Target, a DinB-like domain-containing protein from Acidobacteriota: MKKILTQFGACALAVALVAPWAQAQTAKFQSAFGEDAGTLSKKFTGLARVMAGKYDWKPGQGVRSVSDVFNFIVTENGMLAGVLSGTPNTGGQRAPITDPGKLQEALKTSYASLQKAITTLSDSDLQTHVKLFGEDMTKQDAVMLILEDQHEHLGQSIAYARTNGVVPPWSK
Starting binder, a 63-residue minibinder: MDIRFELRLLYIPIYEKQYENATIEEFQESEKHFRKFRKLFKKLDKGDEEVIEEIYKLFKKIF

Backbone model:
């Protein structure tokens, strides 16, 4: 019984690893991560809409509230887009957006700018070095670092929503 | 193609599936695994290719 379940799980995992690996080998970085930024835009914007009225809520002391997470995402998008395009962007100097309509628009606009910045990179641009958080890295690494951080915050925002009895708008 | 980006494309949809229905406690458990992946990917980004096997082992352990 245990042997069969372990072998079935290993086979399913191996198939999952091989199939996406083959697809990833044909994918262009700019297209794949531009598409990921687009997906993040839709999901964060949708959460900002359905979580209106709960923006001040947080699960405890010393952590970001609902809207603090969304505002941080807008800041990160502006910072990364500026780093990729070579246009300085301080990102973190704006007052927090508290109006749900304005926050949804800021999420959409900042993700549109980031998506454009990613998709217009040439292959040689990916290896160009930049400074992010005081550290030297390639533009490719900067995109991966920031979007990985945003997937963690997306999980955080979904957990905030479900803890408050709110179903994400793309979910059932 | 760069192995570092391709491995990330592999795990993103798997990780998203884990947190789609998570409460805070369930997300916090998934976050521990995600942070382990991020640490391994940081080493891989610095040229430590030995962590590729560790990344696959962590995938097998979680899924």

The site is mostly helical. One stretch of the target offers a greasy patch (F29, A32, F33) beside the acid D36. A second helix presents D141, M144, E148, H151 and E152, then continues to G155, A159 and Y160. R162, W170 and S171 lie at the far end. The starting binder covers this surface with helix 1, helix 2 and the loop between them, while helix 3 sits largely away from it. Every structure and every change in binding described here is computed, not measured.

Each mutant is compared with the baseline, meaning the best design up to that point.

## Mutant 1: E16->T

With E16->T, the binder is expected to bind just as tightly, so the baseline stays. E16, in helix 1, forms a salt bridge with the target's K43. Threonine carries no charge and cannot replace that bridge, and the model does not place T16 reliably. The tie suggests that the bridge contributes little.

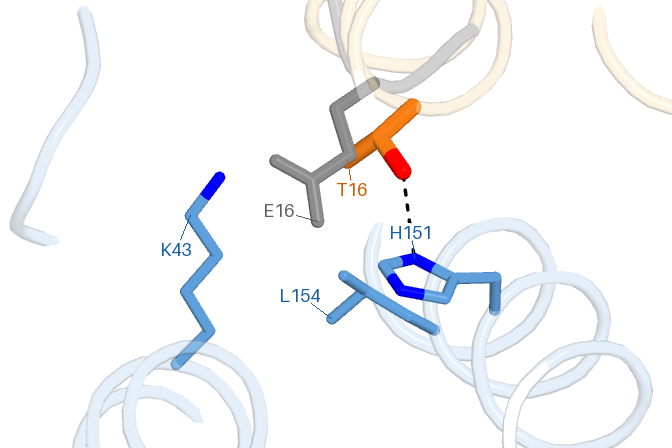
Close-up of E16->T, with the old side chain gray, the new one orange and target residues K43, H151 and L154 blue. Only one of the repeated predictions is pictured each time, with dashes for its possible hydrogen bonds; only those that persist from model to model count as bonds in the text.

## Mutant 2: K60->R

The K60->R variant is predicted to associate as readily as the baseline, which is kept. K60, in helix 3, only grazes the target's L13, and R60 has no lasting contact. The substitution preserves the positive charge at the margin of the interface, which may be why little changes. Elsewhere, the model loses Y19's hydrogen bond to H151, F27's packing on E152 and R35's salt bridge with E152.

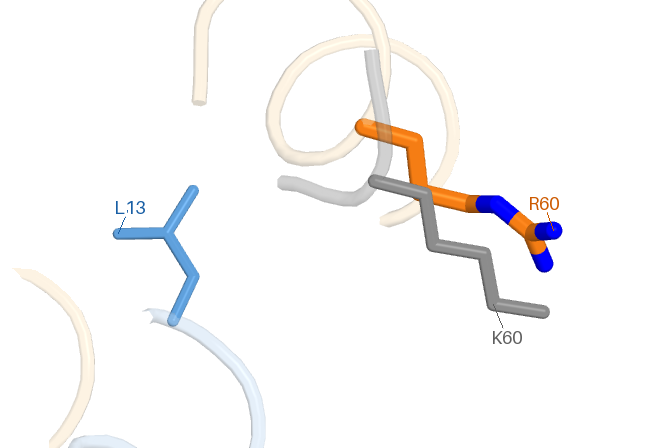
Close-up of K60->R near target residue L13.

## Mutant 3: I12->F

Against the baseline, I12->F likely wins on binding and becomes the new baseline. I12, in helix 1, packs only on the target's H151. F12 keeps that contact and also reaches F33, D36 and E148. The larger aromatic side chain probably covers more of the surface. This outweighs the modelled loss of Y19's hydrogen bond to H151, E20's to W170 and F27's packing on E152.

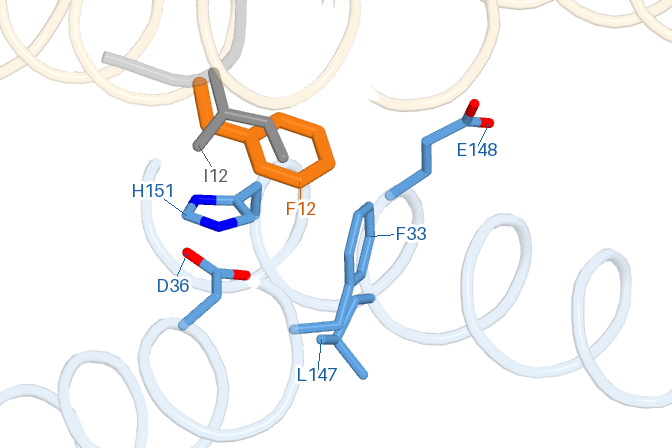
Close-up of I12->F among target residues F33, D36, L147, E148 and H151.

## Mutant 4: I24->L

With I24->L, the binder is expected to bind just as tightly, and the baseline stays. I24, at the start of helix 2, packs on the target's P59, A159, Y160 and T163, and its backbone hydrogen-bonds to T163. L24 keeps only P59 and A159. Leucine is equally greasy and similar in size, which may be enough here despite the shorter contact list.

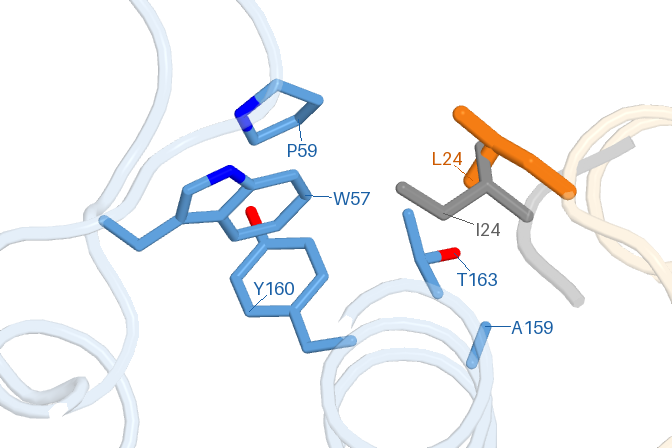
Close-up of I24->L with target residues W57, P59, A159, Y160 and T163.

## Mutant 5: L9->F and Y19->I

The variant with L9->F and Y19->I is predicted to associate as readily as the baseline, which is kept. Both positions are in helix 1. F9 retains L9's packing on the target's A32 and F33 and adds D36, while F12 gives up its own contact with D36. I19 keeps G155 and adds I158. The pose also shifts: Y15 gains packing on G155 and a hydrogen bond to the backbone of E152, and F34 gains packing on H151. The two effects cannot be separated, so either could be masking the other.

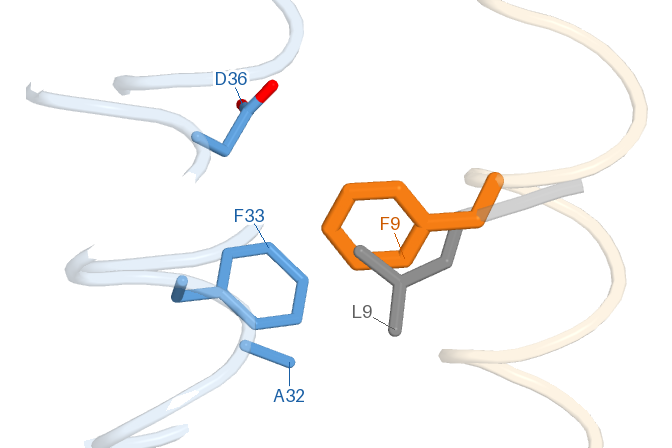
Close-up of L9->F beside target residues A32, F33 and D36.

## Mutant 6: R8->Y

Against the baseline, R8->Y likely loses on binding and is not carried forward. R8, in helix 1, packs on the target's M144 and forms a salt bridge with E148. The model gives Y8 no dependable position. Tyrosine is neutral, so the loss of a positive charge facing E148 is a plausible reason.

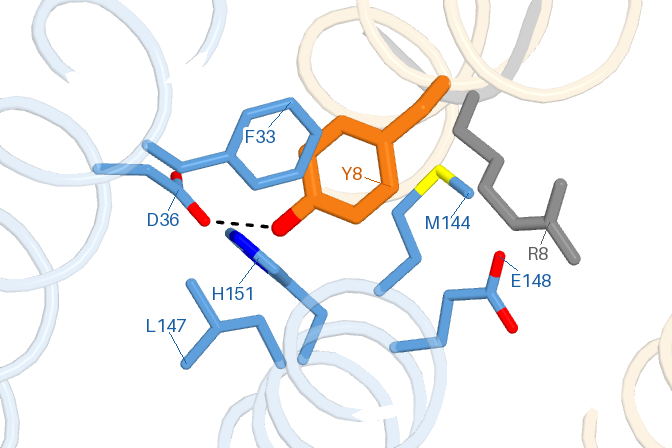
Close-up of R8->Y around target residues F33, D36, M144, L147, E148 and H151.

## Mutant 7: F5->Q and E6->Q

With F5->Q and E6->Q, the binder is expected to bind far more tightly, and this pair becomes the new baseline. F5, in helix 1, packs on the target's F29 and F33. Q5 keeps both, adds M144 and hydrogen-bonds to Q140. Position 6 has no steady contact before or after. M1 now packs on F29, A32 and F33, while L9 loses A32 and I24 loses P59. A polar side chain that can pair with Q140 may help, but the pair does not show which substitution matters.

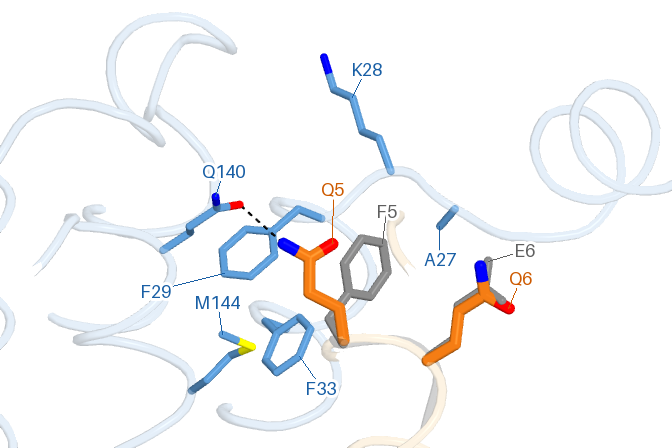
Close-up of F5->Q and E6->Q with target residues A27, K28, F29, F33, Q140 and M144.

## Mutant 8: E20->A and R38->L

The variant with E20->A and R38->L is predicted to associate far less readily than the baseline, which stays. E20, in the loop after helix 1, packs on the target's S171 and hydrogen-bonds to it; A20 loses both but keeps its backbone hydrogen bond to R162. R38, in helix 2, forms a salt bridge with E152, whereas L38 packs on E148. N21 gains packing on R162. Both substitutions remove a charged side chain that has a polar partner, and the loss may come from either or both.

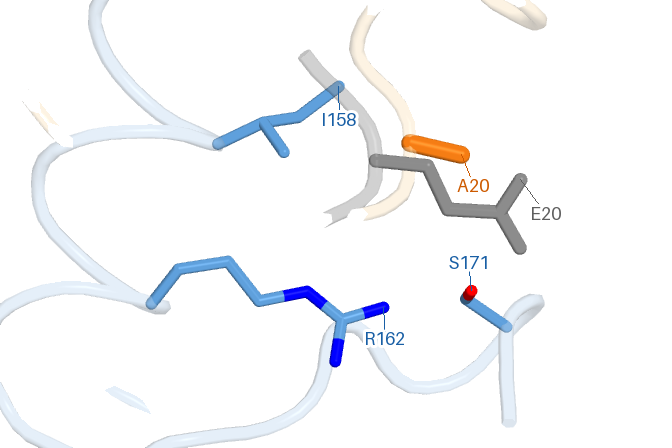
Close-up of E20->A near target residues I158, R162 and S171.

## Mutant 9: R8->I

Against the baseline, R8->I likely loses on binding by a wide margin, and it is dropped. R8 again starts with packing on the target's M144 and a salt bridge with E148, and I8 has no reliable modelled position. Isoleucine offers neither charge nor polarity to the acid, which probably accounts for the loss.

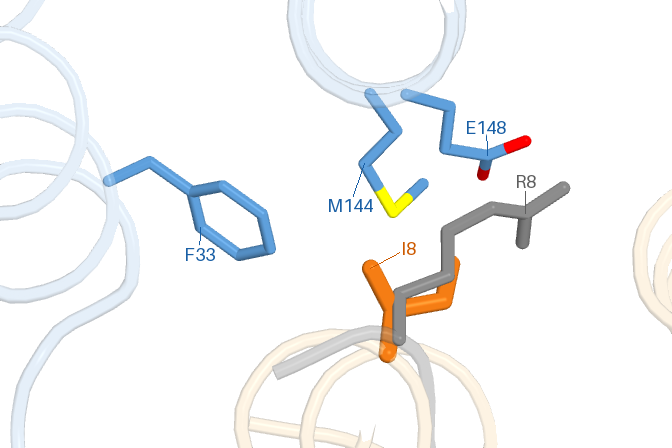
Close-up of R8->I with target residues F33, M144 and E148.

## Mutant 10: F41->R

With F41->R, the binder is expected to bind far less tightly, so the baseline stays. F41, in helix 2, has only a marginal contact with the target's E148. R41 forms a salt bridge with that acid, and F12 gains packing on F33. These contacts look favorable and do not explain the result.

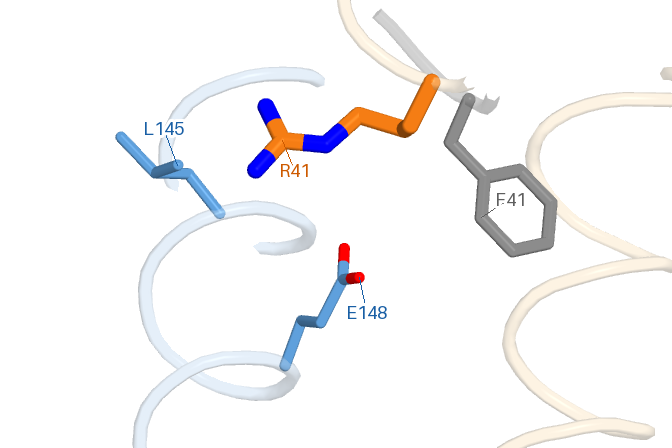
Close-up of F41->R near target residues L145 and E148.

## Mutant 11: Y11->R and R38->M

The variant with Y11->R and R38->M is predicted to associate far less readily than the baseline, which is kept. Y11, in helix 1, has no steady target contact, while R11 packs on the target's E148 and forms a salt bridge with it. In helix 2, R38 gives up its salt bridge with E152, and M38 makes only slight contact with L145 and E148. R4 gains a hydrogen bond to Q140, E20 one to W170, and F12 packing on F33. Q5 loses F33, and Y15 loses H151 and E152. The missing charge at position 38 is one possible cause, though the pair leaves this open.

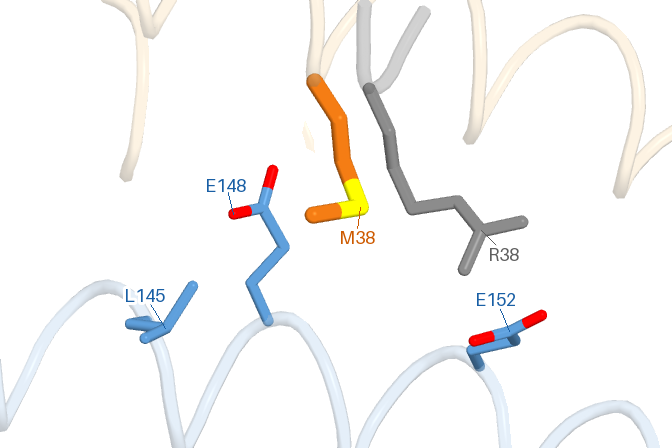
Close-up of R38->M with target residues L145, E148 and E152.

## Mutant 12: R4->Q and L9->I

Against the baseline, R4->Q with L9->I likely loses on binding, and neither is carried forward. Both sit in helix 1. R4 packs on the target's M144 and forms a salt bridge with D141; Q4 keeps the packing but, being neutral, not the bridge. I9 holds F33 and adds A32. Q6 gains contacts with W21 and Q25, and L10 with P20. The lost bridge is a reasonable suspect, but the two substitutions are not tested apart.

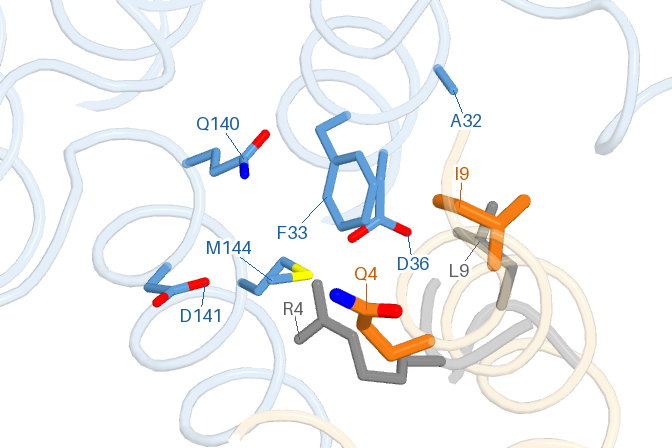
Close-up of R4->Q and L9->I with target residues A32, F33, D36, Q140, D141 and M144.

## Mutant 13: F12->A and R38->K

With F12->A and R38->K, the binder is expected to bind far less tightly, and the baseline stays. F12 packs on the target's D36, E148 and H151, while A12 reaches only H151. K38 keeps R38's salt bridge with E152. Elsewhere, L9 gains A32, but Q5 loses F33, Y15 loses H151 and E152, and D45 comes close to the like-charged D141. The small alanine probably leaves surface uncovered, though a contribution from R38->K cannot be excluded.

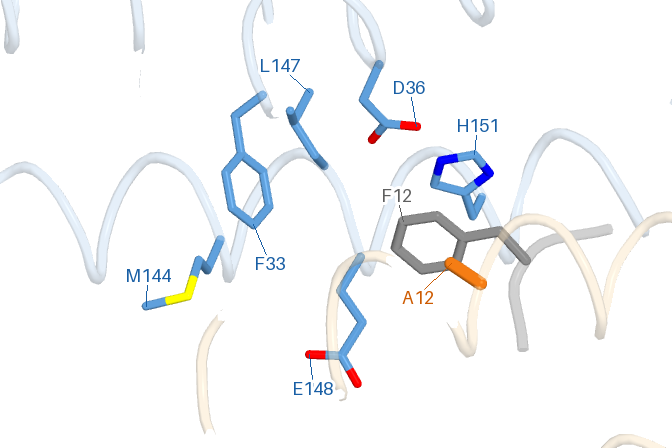
Close-up of F12->A among target residues F33, D36, M144, L147, E148 and H151.

## Mutant 14: F59->M

The F59->M variant is predicted to associate more readily than the baseline and replaces it. Position 59, in helix 3, has no steady target contact with either side chain. The only recorded change is that Q6 packs on the target's Q25. The contacts do not account for the gain.

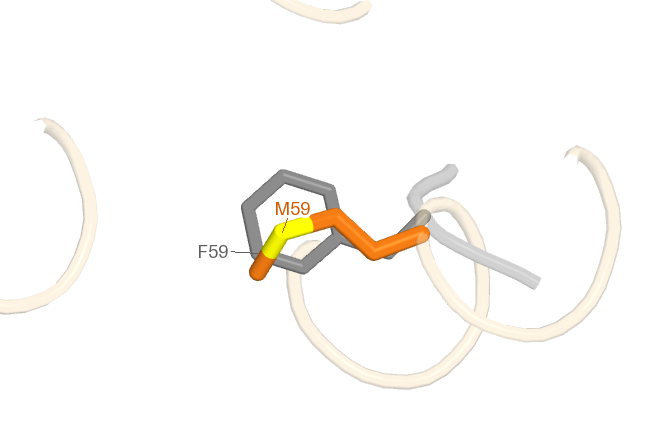
Close-up of F59->M, where no target residue is close enough to be drawn.

## Mutant 15: F27->I

Against the baseline, F27->I likely loses on binding, so it is not kept. F27, in helix 2, packs on the target's G155, Q156 and A159, but I27 touches only A159. Y19 gains A159, while I24 loses A159 and Y160, and E20 loses its hydrogen bond to S171. The smaller, non-aromatic side chain probably covers less of this surface.

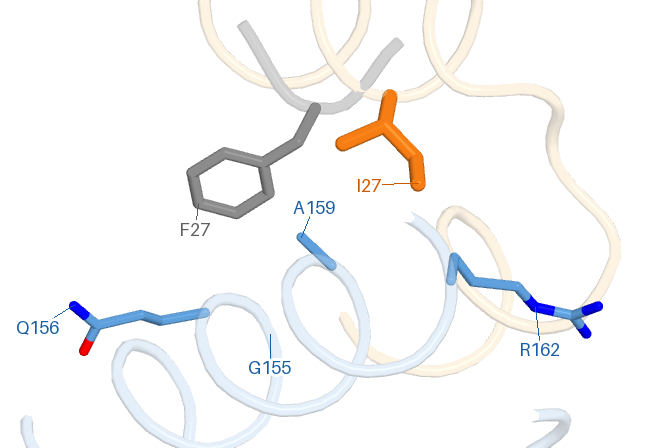
Close-up of F27->I with target residues G155, Q156, A159 and R162.

## Mutant 16: E16->D and F63->S

With E16->D and F63->S, the binder is expected to bind far more tightly, and the pair becomes the new baseline. E16 packs on the target's K43 and forms a salt bridge with it. D16, shorter but still acidic, instead packs on H151 and hydrogen-bonds to it. Position 63, at the C-terminal end, has no steady contact either way. R4 gains a hydrogen bond to Q140, F12 packing on F33 and E31 packing on E152; M1 loses F33 and Q6 loses Q25. The new H151 contact may help, but F63->S could also contribute.

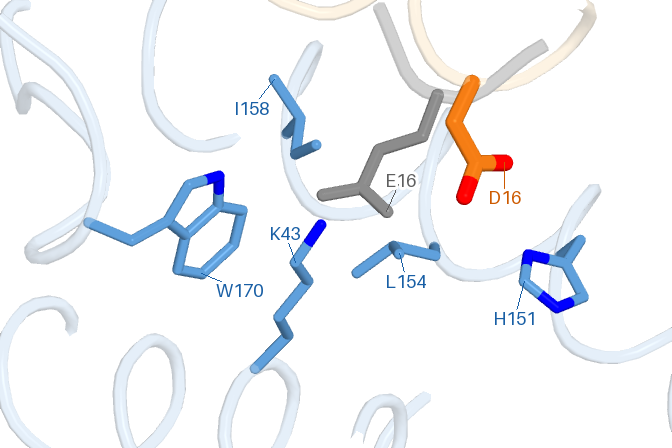
Close-up of E16->D with target residues K43, H151, L154, I158 and W170.

## Mutant 17: Q6->L and Y19->R

The variant with Q6->L and Y19->R is predicted to associate as readily as the baseline, which stays. Both positions are in helix 1. Q6 has no steady contact, whereas L6 packs on the target's A24 and Q25. Y19 packs on L154, G155 and I158 and hydrogen-bonds to the backbone of H151; R19 has only faint contact with G155 and I158. M1 gains F33 and E20 gains S171, while R4 loses its hydrogen bond to Q140, L9 loses A32 and F12 loses F33. New greasy contact at position 6 may offset the loss at 19.

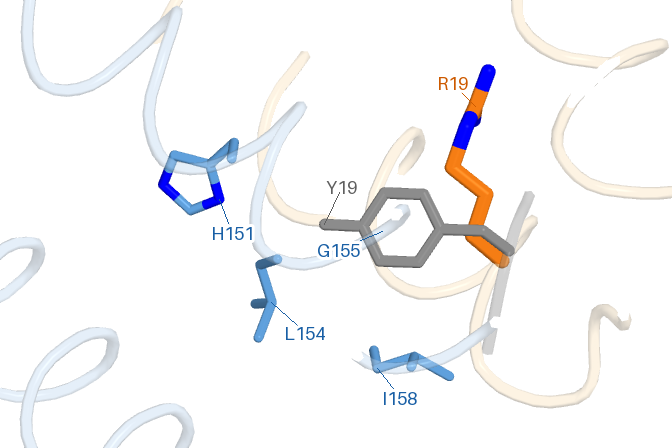
Close-up of Y19->R with target residues H151, L154, G155 and I158.

## Mutant 18: Q5->M

Against the baseline, Q5->M likely loses on binding and is set aside. Q5 packs on the target's F29, F33 and M144 and hydrogen-bonds to Q140. M5 keeps F29 and F33 and adds A27, but loses M144 and the hydrogen bond, which its side chain is poorly suited to replace. M1 also loses K28, F29 and A32. The loss of polarity at position 5 is the likely reason.

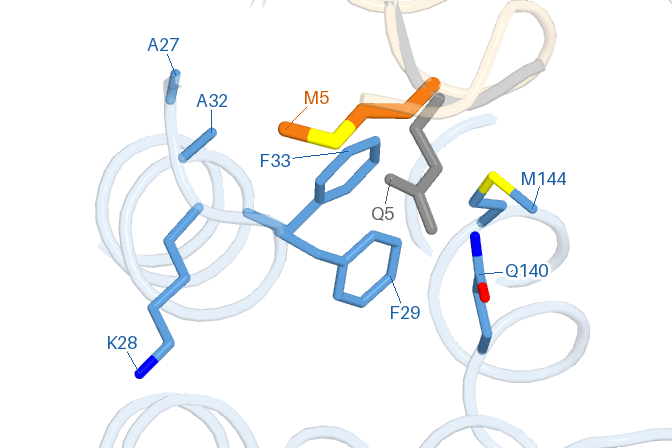
Close-up of Q5->M with target residues A27, K28, F29, A32, F33, Q140 and M144.

## Mutant 19: F27->L

With F27->L, the binder is expected to bind less tightly, and the baseline stays. F27 packs on the target's G155, Q156 and A159; L27 keeps only A159. The pose shifts: M1 gains F33, R4 gains M144 and R38 gains a salt bridge with E152, while M1 loses K28, R4 its hydrogen bond to Q140 and L9 its packing on A32. Leucine is greasy but lacks the ring's flat surface, which probably matters here.

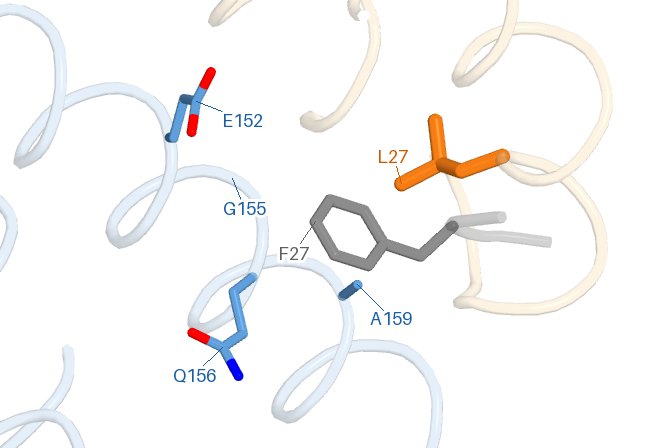
Close-up of F27->L with target residues E152, G155, Q156 and A159.

## Overall best design

The overall best is the mutant that introduced E16->D and F63->S. It also carries I12->F, F5->Q, E6->Q and F59->M, and is predicted to bind far more tightly than the starting binder.

Final binder: MDIRQQLRLLYFPIYDKQYENATIEEFQESEKHFRKFRKLFKKLDKGDEEVIEEIYKLMKKIS

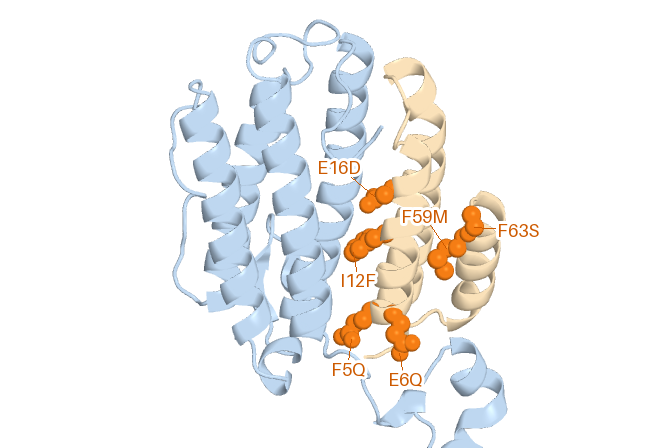
The whole final complex, with the target pale blue, the binder pale orange and the side chains that differ from the start shown as orange spheres.

## What this target wants from a binder

The predictions favor a binder whose first two helices carry the interface. The clearest requirement is a positive charge at position 8, facing E148: both neutral replacements lose. Position 27 calls for phenylalanine against G155, Q156 and A159, since isoleucine and leucine each cover less and do worse. Position 12 favors a large aromatic side chain reaching F33, D36, E148 and H151; phenylalanine beats isoleucine, and the paired alanine result agrees.

At position 5, glutamine suits the mixed surface of F29, F33, M144 and Q140, and methionine does worse. Aspartate at 16, beside H151, is promising but was tested only together with F63->S. Arginine at 4, facing D141, and at 38, near E152, looks worth keeping, though every substitution there came with another. The same caution applies to E20.

Position 24 accepts leucine as well as isoleucine. Positions 9 and 19 may be tolerant, but paired substitutions could hide opposing effects. What to avoid is neutralizing arginines that face the target's acids, or trimming the aromatic side chains at 12 and 27. New salt bridges are no guarantee either: F41->R gains one and is still predicted to bind far less tightly. Finally, F59->M shows that a position without target contact can matter, for reasons the modelled interface does not reveal.